The nanobody in these trials covers a mostly greasy patch on its target, formed by two helices and the loops beside them. The target is an anti-sigma factor antagonist from a Planctomycetota bacterium, a type of protein that helps bacteria control which genes they transcribe. Every structure and binding effect described here is computed from structural models; none is measured.

Target sequence: MRKFELKTQIVQKTLCARLSSDVDSGNAVILRSELAKAIQNGPPVVLLDLADVRKMDSAGIAVLVEMHDRLKQEGRQMGLINTPETVRGLLELLGVFEIYADMETGLKATKKLQANWQRLHDPTKPVE

Starting nanobody sequence: EVQLVESGGGLVQAGGSLRLSCVASGIDIDLQIMAWYRQPPGNERDWVATIFFHIRKYADSVKGRFTVSRDNAKNTLYLQMNSLEPEDTATYYCWDYFDEIWGQGTLVTVSS

This is the structural model for those sequences.
Amino acid sequence: MRKFELKTQIVQKTLCARLSSDVDSGNAVILRSELAKAIQNGPPVVLLDLADVRKMDSAGIAVLVEMHDRLKQEGRQMGLINTPETVRGLLELLGVFEIYADMETGLKATKKLQANWQRLHDPTKPVE
Amino acid sequence: EVQLVESGGGLVQAGGSLRLSCVASGIDIDLQIMAWYRQPPGNERDWVATIFFHIRKYADSVKGRFTVSRDNAKNTLYLQMNSLEPEDTATYYCWDYFDEIWGQGTLVTVSS
């Protein structure tokens, strides 16, 4: 089992988070804790990079669904990038995630949501 | 050992209803991505429905007529099939995605 690692950075006011471990029952608790911390009070868009993820199970995916739903309820979005072929079919079967080919595509696709978020949450401008 | 046992199939007239059951052992279905598939006679196995926590997805051909659900206390997955059509005739299988386990199937025949 590879050691859990979540590497984060802000790119164009977007949280880009890369998973470099298997996402399974053995890591689900720490994944949940680290993702929850990373998204708390963070940017409106989160792009989760799955390039190094070789395996997922139901426990790991449940965490991703939870984070997706939390962000959505806040008017925010989670997108998945660099999805390996080994998990793509499953993620498409669930049909809940926005999936982009790579970071460039994800950033481009989410620009409108980010701009609208800035407008609605700008303390210097009236709401409505 | 993980086992899935489907039941509830049978002969029904068009417009009728059936409820299929899939009893699981060796796993907790509450924690799994579970699905129903069907195989019409002489055809490939087709996806019907998926359930995972609050997520329920359906093939377009059954949407509005079929409902997937579960009873965690009985460790049982259900497929409620309403307004059945002859095209729904198939052997129905439950599927545990990550364990890659199929049940033995239960035959549903819908007559005109």

On the target, S58, I61, A62, V65 and D69 lie in one helix, and L90, E92, L93 and L94 in another. M56, D57, G95 and V96 sit in loops. Most of these side chains are hydrophobic, with a few polar or charged points among them. The model does not place the starting nanobody reliably, so its early contacts are unknown. "The reference" means the best design so far, and each trial edits it afresh.

Trial 1

Q: The edit is I to S at position 55, in the binder's CDR2. The model gives no dependable contacts for I55. In which direction does I to S at position 55 push binding?

A: Downward, by prediction, and the reference stays as it is. S55 has no reliable placement either, so contacts cannot explain the result. One possible reason is that serine is small and polar, a poor match for a greasy surface.

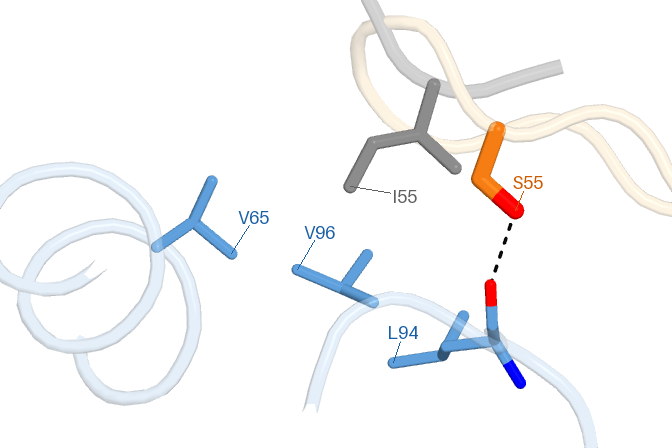
Close-up of I to S at position 55, with the old side chain in gray, the new one in orange and target residues V65, L94 and V96 in blue. Only one of the repeated predictions is pictured each time, with dashes for its possible hydrogen bonds; a bond that most other predictions lack is treated as absent in the text.

Trial 2

Q: The edit is F to W at position 52, also in CDR2. What F52 touches is still unclear. Is the F to W variant a stronger or weaker binder than the reference?

A: Weaker, according to the prediction, so the reference keeps F52. The pose remains uncertain with W52. Both residues are aromatic, but tryptophan is larger, and its extra bulk may be hard to accommodate.

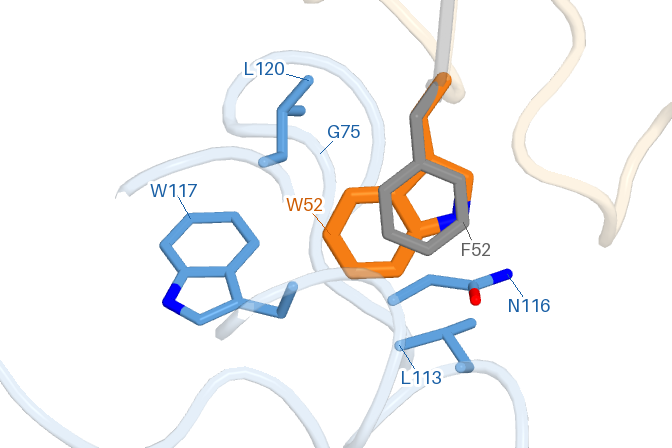
Close-up of F to W at position 52, the old binder laid onto the new pose, with target residues G75, L113, N116, W117 and L120.

Trial 3

Q: The edit is I to Y at position 33, in CDR1. I33 has no trustworthy contacts in the model. Give me a call on I to Y at position 33: keep, cut, or indifferent?

A: Cut; binding is predicted to worsen, and I33 remains in the reference. Y33 gains no clear contacts. Tyrosine is bigger than isoleucine and carries a polar hydroxyl, and either feature could count against it here.

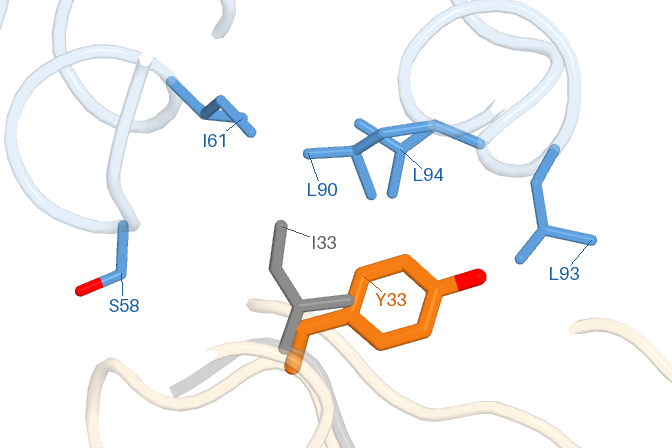
Close-up of I to Y at position 33, with target residues S58, I61, L90, L93 and L94.

Trial 4

Q: The edit is I to F at position 55, back in CDR2. The contacts of I55 are still unresolved. True or false: the I to F variant binds the target less tightly than the reference does.

A: True, it is predicted to bind less tightly, and the reference does not change. F55 has no settled contacts. Phenylalanine is greasy, as isoleucine is, so size may be the difficulty.

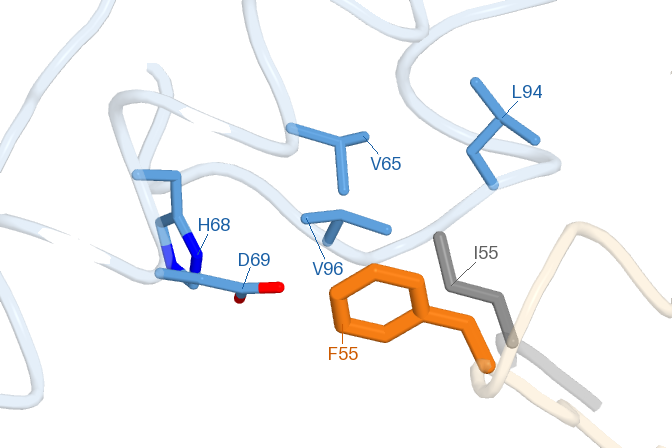
Close-up of I to F at position 55, with target residues V65, H68, D69, L94 and V96.

Trial 5

Q: The edit is E to D at position 100, in CDR3. No contact can be assigned to E100 with confidence. In which direction does E to D at position 100 push binding?

A: Nowhere; predicted binding stays about level, and the reference keeps E100. D100 shows no dependable contact. The edit preserves the negative charge and only shortens the side chain, which may be why so little changes.

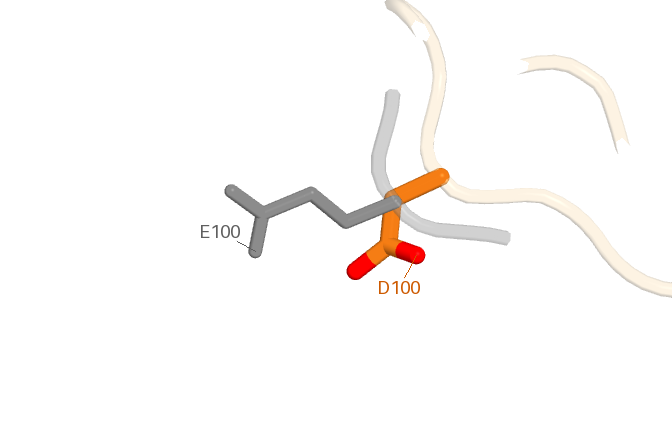
Close-up of E to D at position 100, where no target residue is close enough to be drawn.

Trial 6

Q: The edit is I to V at position 33, in CDR1. I33 still lacks a reliable placement. Is the I to V variant a stronger or weaker binder than the reference?

A: Stronger, the prediction says, and the V33 design becomes the reference. The model now places the binder with more confidence, and V33 rests against L90 and L94 of the target. Valine stays hydrophobic but is slightly smaller, which may suit the space available.

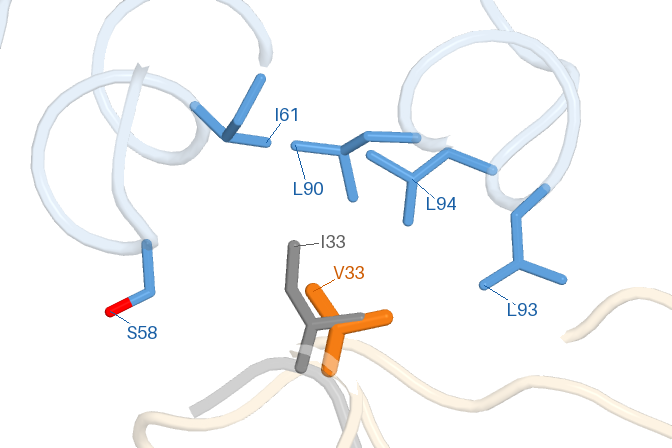
Close-up of I to V at position 33, with target residues S58, I61, L90, L93 and L94.

Trial 7

Q: Two edits come together: I to L at position 55 in CDR2 and F to H at position 98 in CDR3. In the reference, I55 lies against V65 and V96, while F98 covers M56, D57, S58 and L90. Give me a call on the pair: keep, cut, or indifferent?

A: Cut; binding is predicted to worsen, and the reference keeps I55 and F98. Neither new residue has dependable contacts. Histidine is more polar than phenylalanine and may suit this largely greasy contact less well, but the trial cannot divide the loss between the edits.

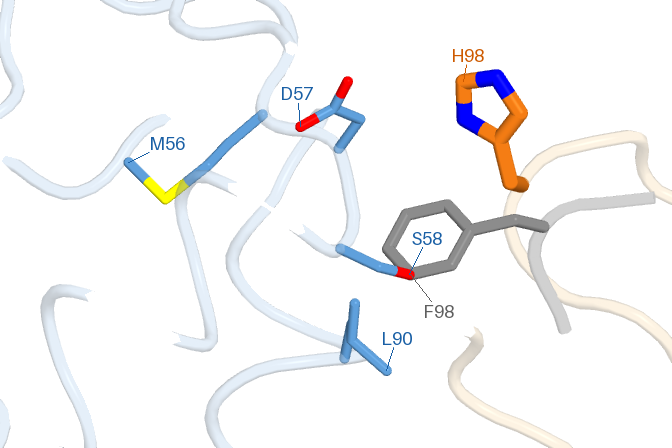
Close-up of F to H at position 98, with target residues M56, D57, S58 and L90.

Trial 8

Q: The edits are F to M at position 52 in CDR2 and Y to R at position 97 in CDR3. F52 nestles against S58, I61, A62 and L94, and Y97 against L90 and L93. True or false: this double variant binds the target less tightly than the reference does.

A: True, it is predicted to bind far less tightly, so both edits are dropped. The contacts of M52 and R97 are unresolved. The pair removes two aromatic rings and puts a positive charge where Y97 meets leucines, a likely cost, though the shares are unknown.

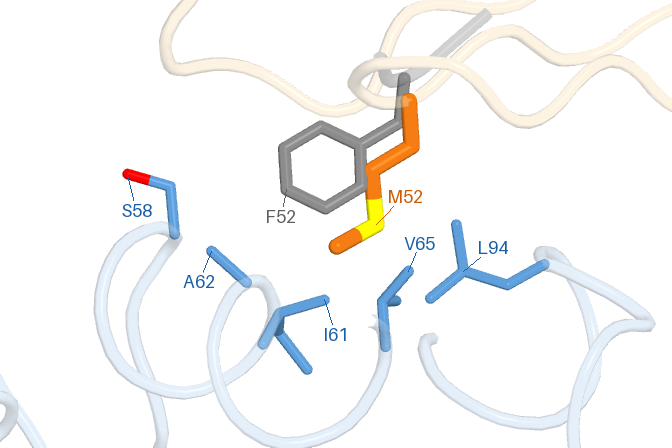
Close-up of F to M at position 52, with target residues S58, I61, A62, V65 and L94.

Trial 9

Q: The edits are H to T at position 54 and K to L at position 57, both in CDR2. H54 hydrogen-bonds to D69. The side chain of K57 hydrogen-bonds to the backbone of E92 and also lies against G95. In which direction does this pair push binding?

A: Sharply downward, by prediction, and the reference retains H54 and K57. No reliable contacts appear for T54 or L57. Leucine's side chain cannot hydrogen-bond, so losing polar contacts is a plausible cause, but the edits are not tested apart.

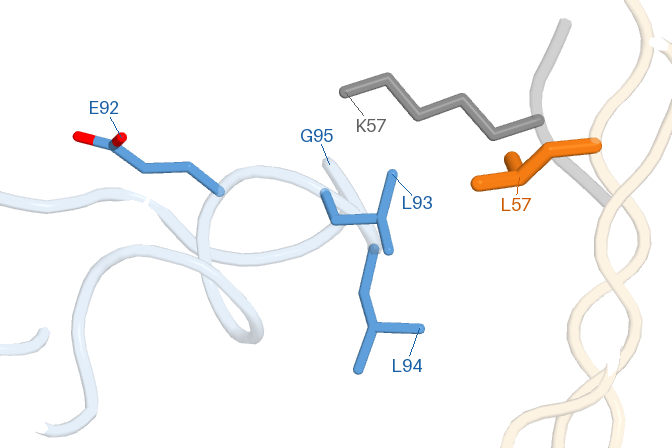
Close-up of K to L at position 57, with target residues E92, L93, L94 and G95.

Trial 10

Q: The edits are T to N at position 50 in CDR2 and Y to W at position 97 in CDR3. T50 sits against L93, and Y97 against L90 and L93. Is this double variant a stronger or weaker binder than the reference?

A: Much weaker, as predicted, and the reference is unchanged. The model finds no secure contacts for N50 or W97. Asparagine is more polar than threonine and tryptophan bulkier than tyrosine; either change might disturb the fit around L93.

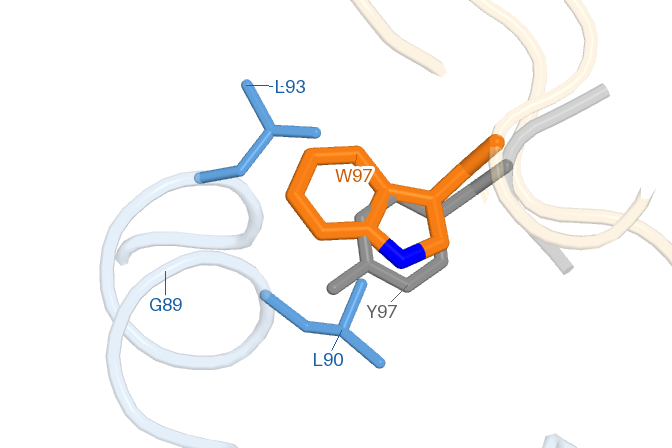
Close-up of Y to W at position 97, with target residues G89, L90 and L93.

Trial 11

Q: The edits are T to Q at position 50 in CDR2 and F to L at position 98 in CDR3. T50 touches L93, while F98 meets M56, D57, S58 and L90. Give me a call on the pair: keep, cut, or indifferent?

A: Cut; binding is predicted to worsen greatly, and T50 and F98 stay in the reference. Q50 and L98 have no clear contacts. Glutamine is longer and more polar than threonine, and leucine lacks an aromatic ring, so either edit may contribute.

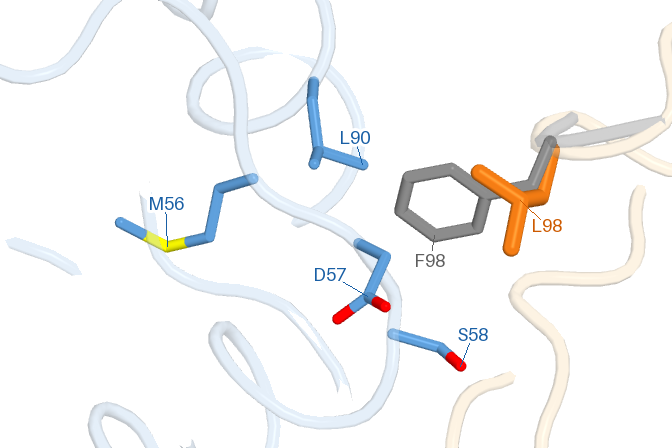
Close-up of F to L at position 98, the variant laid onto the earlier design's pose, with target residues M56, D57, S58 and L90.

Trial 12

Q: The edits are I to V at position 55 in CDR2 and E to N at position 100 in CDR3. I55 lies against V65 and V96; E100 has no lasting contact with the target. True or false: this double variant binds the target less tightly than the reference does.

A: False; it is predicted to bind more tightly, and the design with V55 and N100 becomes the reference. V55 keeps the contacts with V65 and V96, and N100 still makes no steady one. The contacts therefore don't explain the gain, and neither edit can claim it alone.

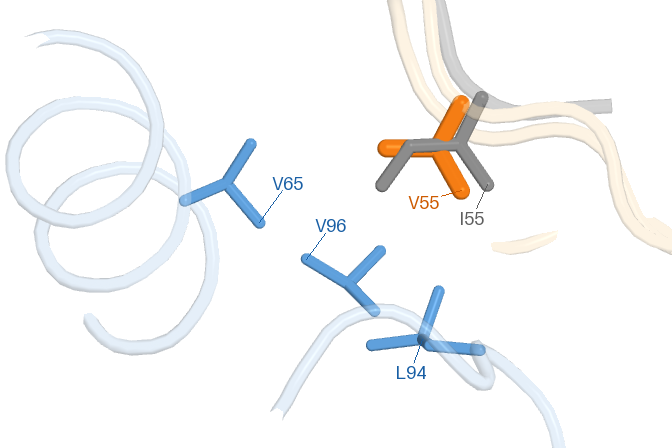
Close-up of I to V at position 55, with target residues V65, L94 and V96.

Trial 13

Q: The edit is F to L at position 52, in CDR2. F52 is in contact with S58, I61, A62, V65 and L94. In which direction does F to L at position 52 push binding?

A: Strongly downward, by prediction, so F52 stays in the reference. L52 has no dependable contacts. This edit stands alone and leucine is also hydrophobic, which suggests that greasiness is not enough and the aromatic ring matters.

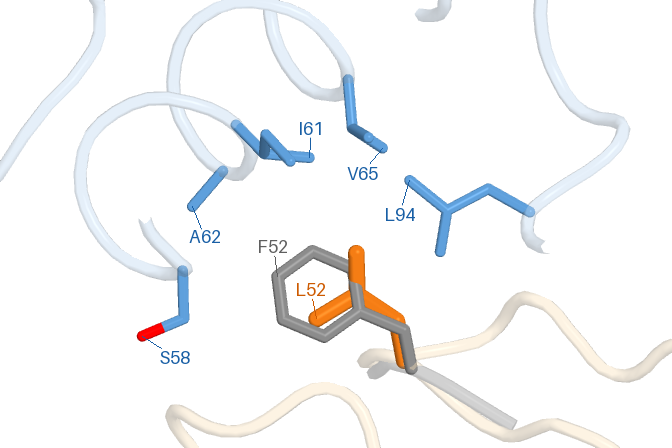
Close-up of F to L at position 52, with target residues S58, I61, A62, V65 and L94.

Trial 14

Q: The edit is F to T at position 98, in CDR3. F98 reaches D57, S58 and L90. Is the F to T variant a stronger or weaker binder than the reference?

A: Far weaker, in the model's prediction, and the reference holds on to F98. T98 has no reliable contacts. Threonine is small and has no ring, so it probably cannot replace the surface that phenylalanine covers.

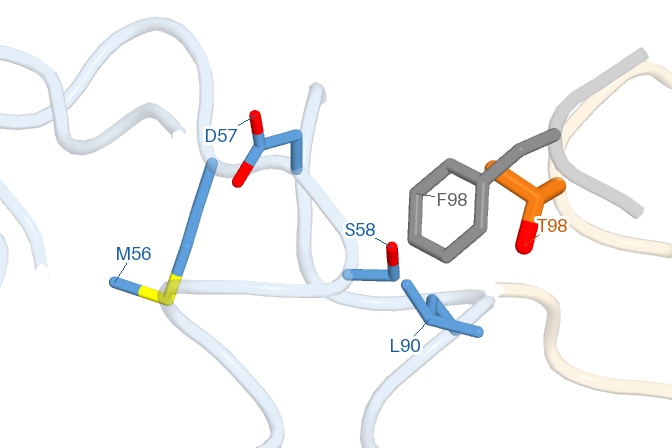
Close-up of F to T at position 98, with target residues M56, D57, S58 and L90.

Trial 15

Q: The edit is K to N at position 57, in CDR2. In the present reference, K57 lies against L94 and G95. Give me a call on K to N at position 57: keep, cut, or indifferent?

A: Keep; binding is predicted to improve, and the N57 design becomes the reference. The N57 side chain hydrogen-bonds to the backbone of L93 and rests on L94. Asparagine is shorter than lysine and uncharged yet still polar, which may suit this spot.

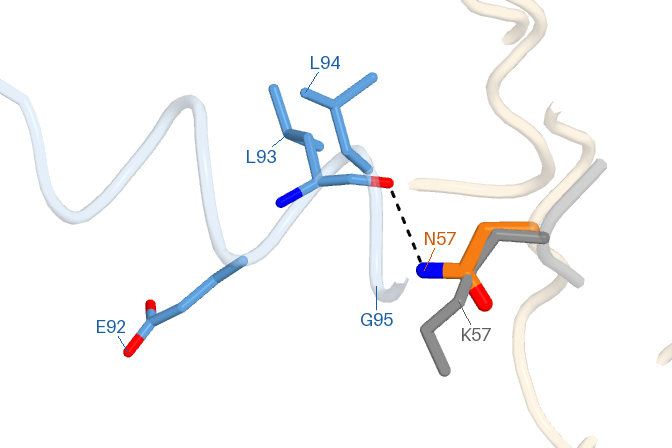
Close-up of K to N at position 57, with target residues E92, L93, L94 and G95.

Trial 16

Q: The edit is R to T at position 56, in CDR2. R56 makes no lasting contact with the target. True or false: the R to T variant binds the target less tightly than the reference does.

A: False; predicted binding is roughly equal, and the reference keeps R56. T56 makes only a marginal contact with L94. With so little touching the target before or after, a small effect is unsurprising.

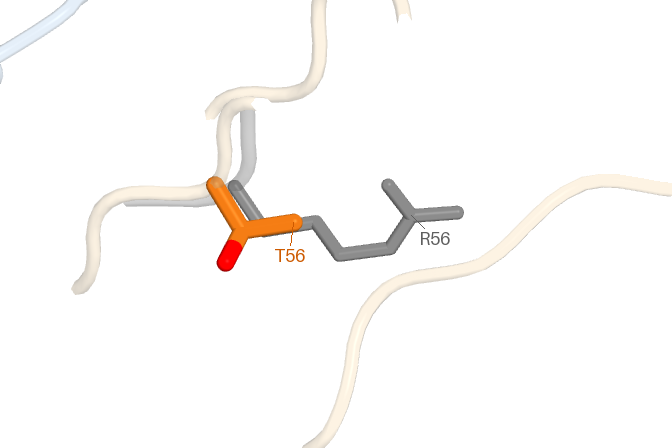
Close-up of R to T at position 56, where no target residue is close enough to be drawn.

Trial 17

Q: The edits are F to E at position 52 and F to L at position 53, neighbors in CDR2. F52 contacts S58, I61, A62 and L94, and F53 contacts A62. In which direction does this pair push binding?

A: Steeply downward, by prediction, and the reference stands. E52 and L53 have no settled contacts. Placing a negative charge where F52 meets hydrophobic side chains is a likely problem, though the part played by L53 is unknown.

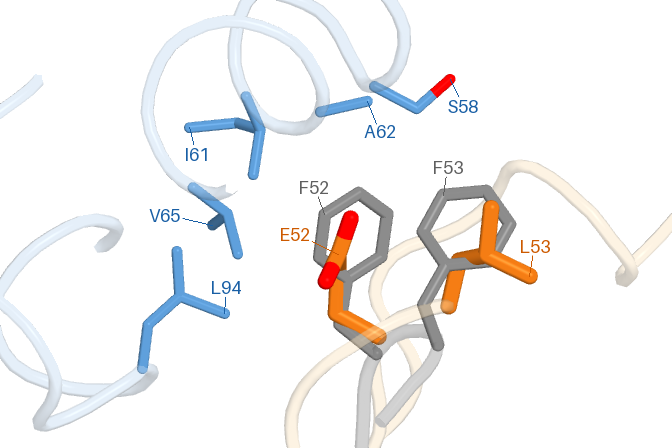
Close-up of F to E at position 52 and F to L at position 53, with target residues S58, I61, A62, V65 and L94.

The overall best

The best design is the reference set in trial 15, which carries V33, V55, N57 and N100. It is predicted to bind far better than the start, and its modelled interface earns moderate confidence.

Final nanobody sequence: EVQLVESGGGLVQAGGSLRLSCVASGIDIDLQVMAWYRQPPGNERDWVATIFFHVRNYADSVKGRFTVSRDNAKNTLYLQMNSLEPEDTATYYCWDYFDNIWGQGTLVTVSS

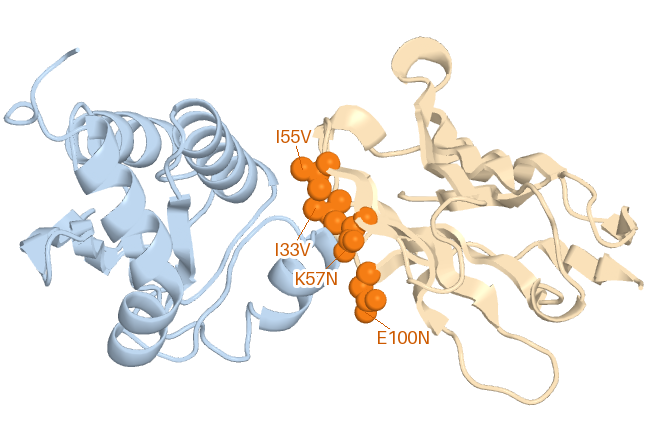
The whole final complex, with the target in pale blue, the binder in pale orange and the side chains that differ from the start as orange spheres.

What this target wants from a binder

The predictions favor aromatic side chains at the center. F52 covers S58, I61, A62 and L94, and F98 covers M56, D57, S58 and L90. Changed alone, F52 to W or L and F98 to T all lose predicted binding. Y97, against L90 and L93, also seems worth keeping, but its R and W replacements are tested only alongside other edits. The same doubt applies to F53.

Beside the rings, compact side chains do best. V33 is favored over I and Y. At position 55, V appears in the best design, though its gain is shared with N100; S and F both lose. T50 suits the space by L93, while N and Q appear only in losing pairs.

A few polar contacts complete the interface. H54 hydrogen-bonds to D69, the N57 side chain to the backbone of L93, and the backbone of L31 to S58. N57 is favored over K, while L57 fails only in company with T54.

Positions 56 and 100 look more forgiving: R to T and E to D each change little. Overall, the predictions advise against putting charge or extra bulk into the greasy center, and against trading its phenylalanines for side chains without a ring.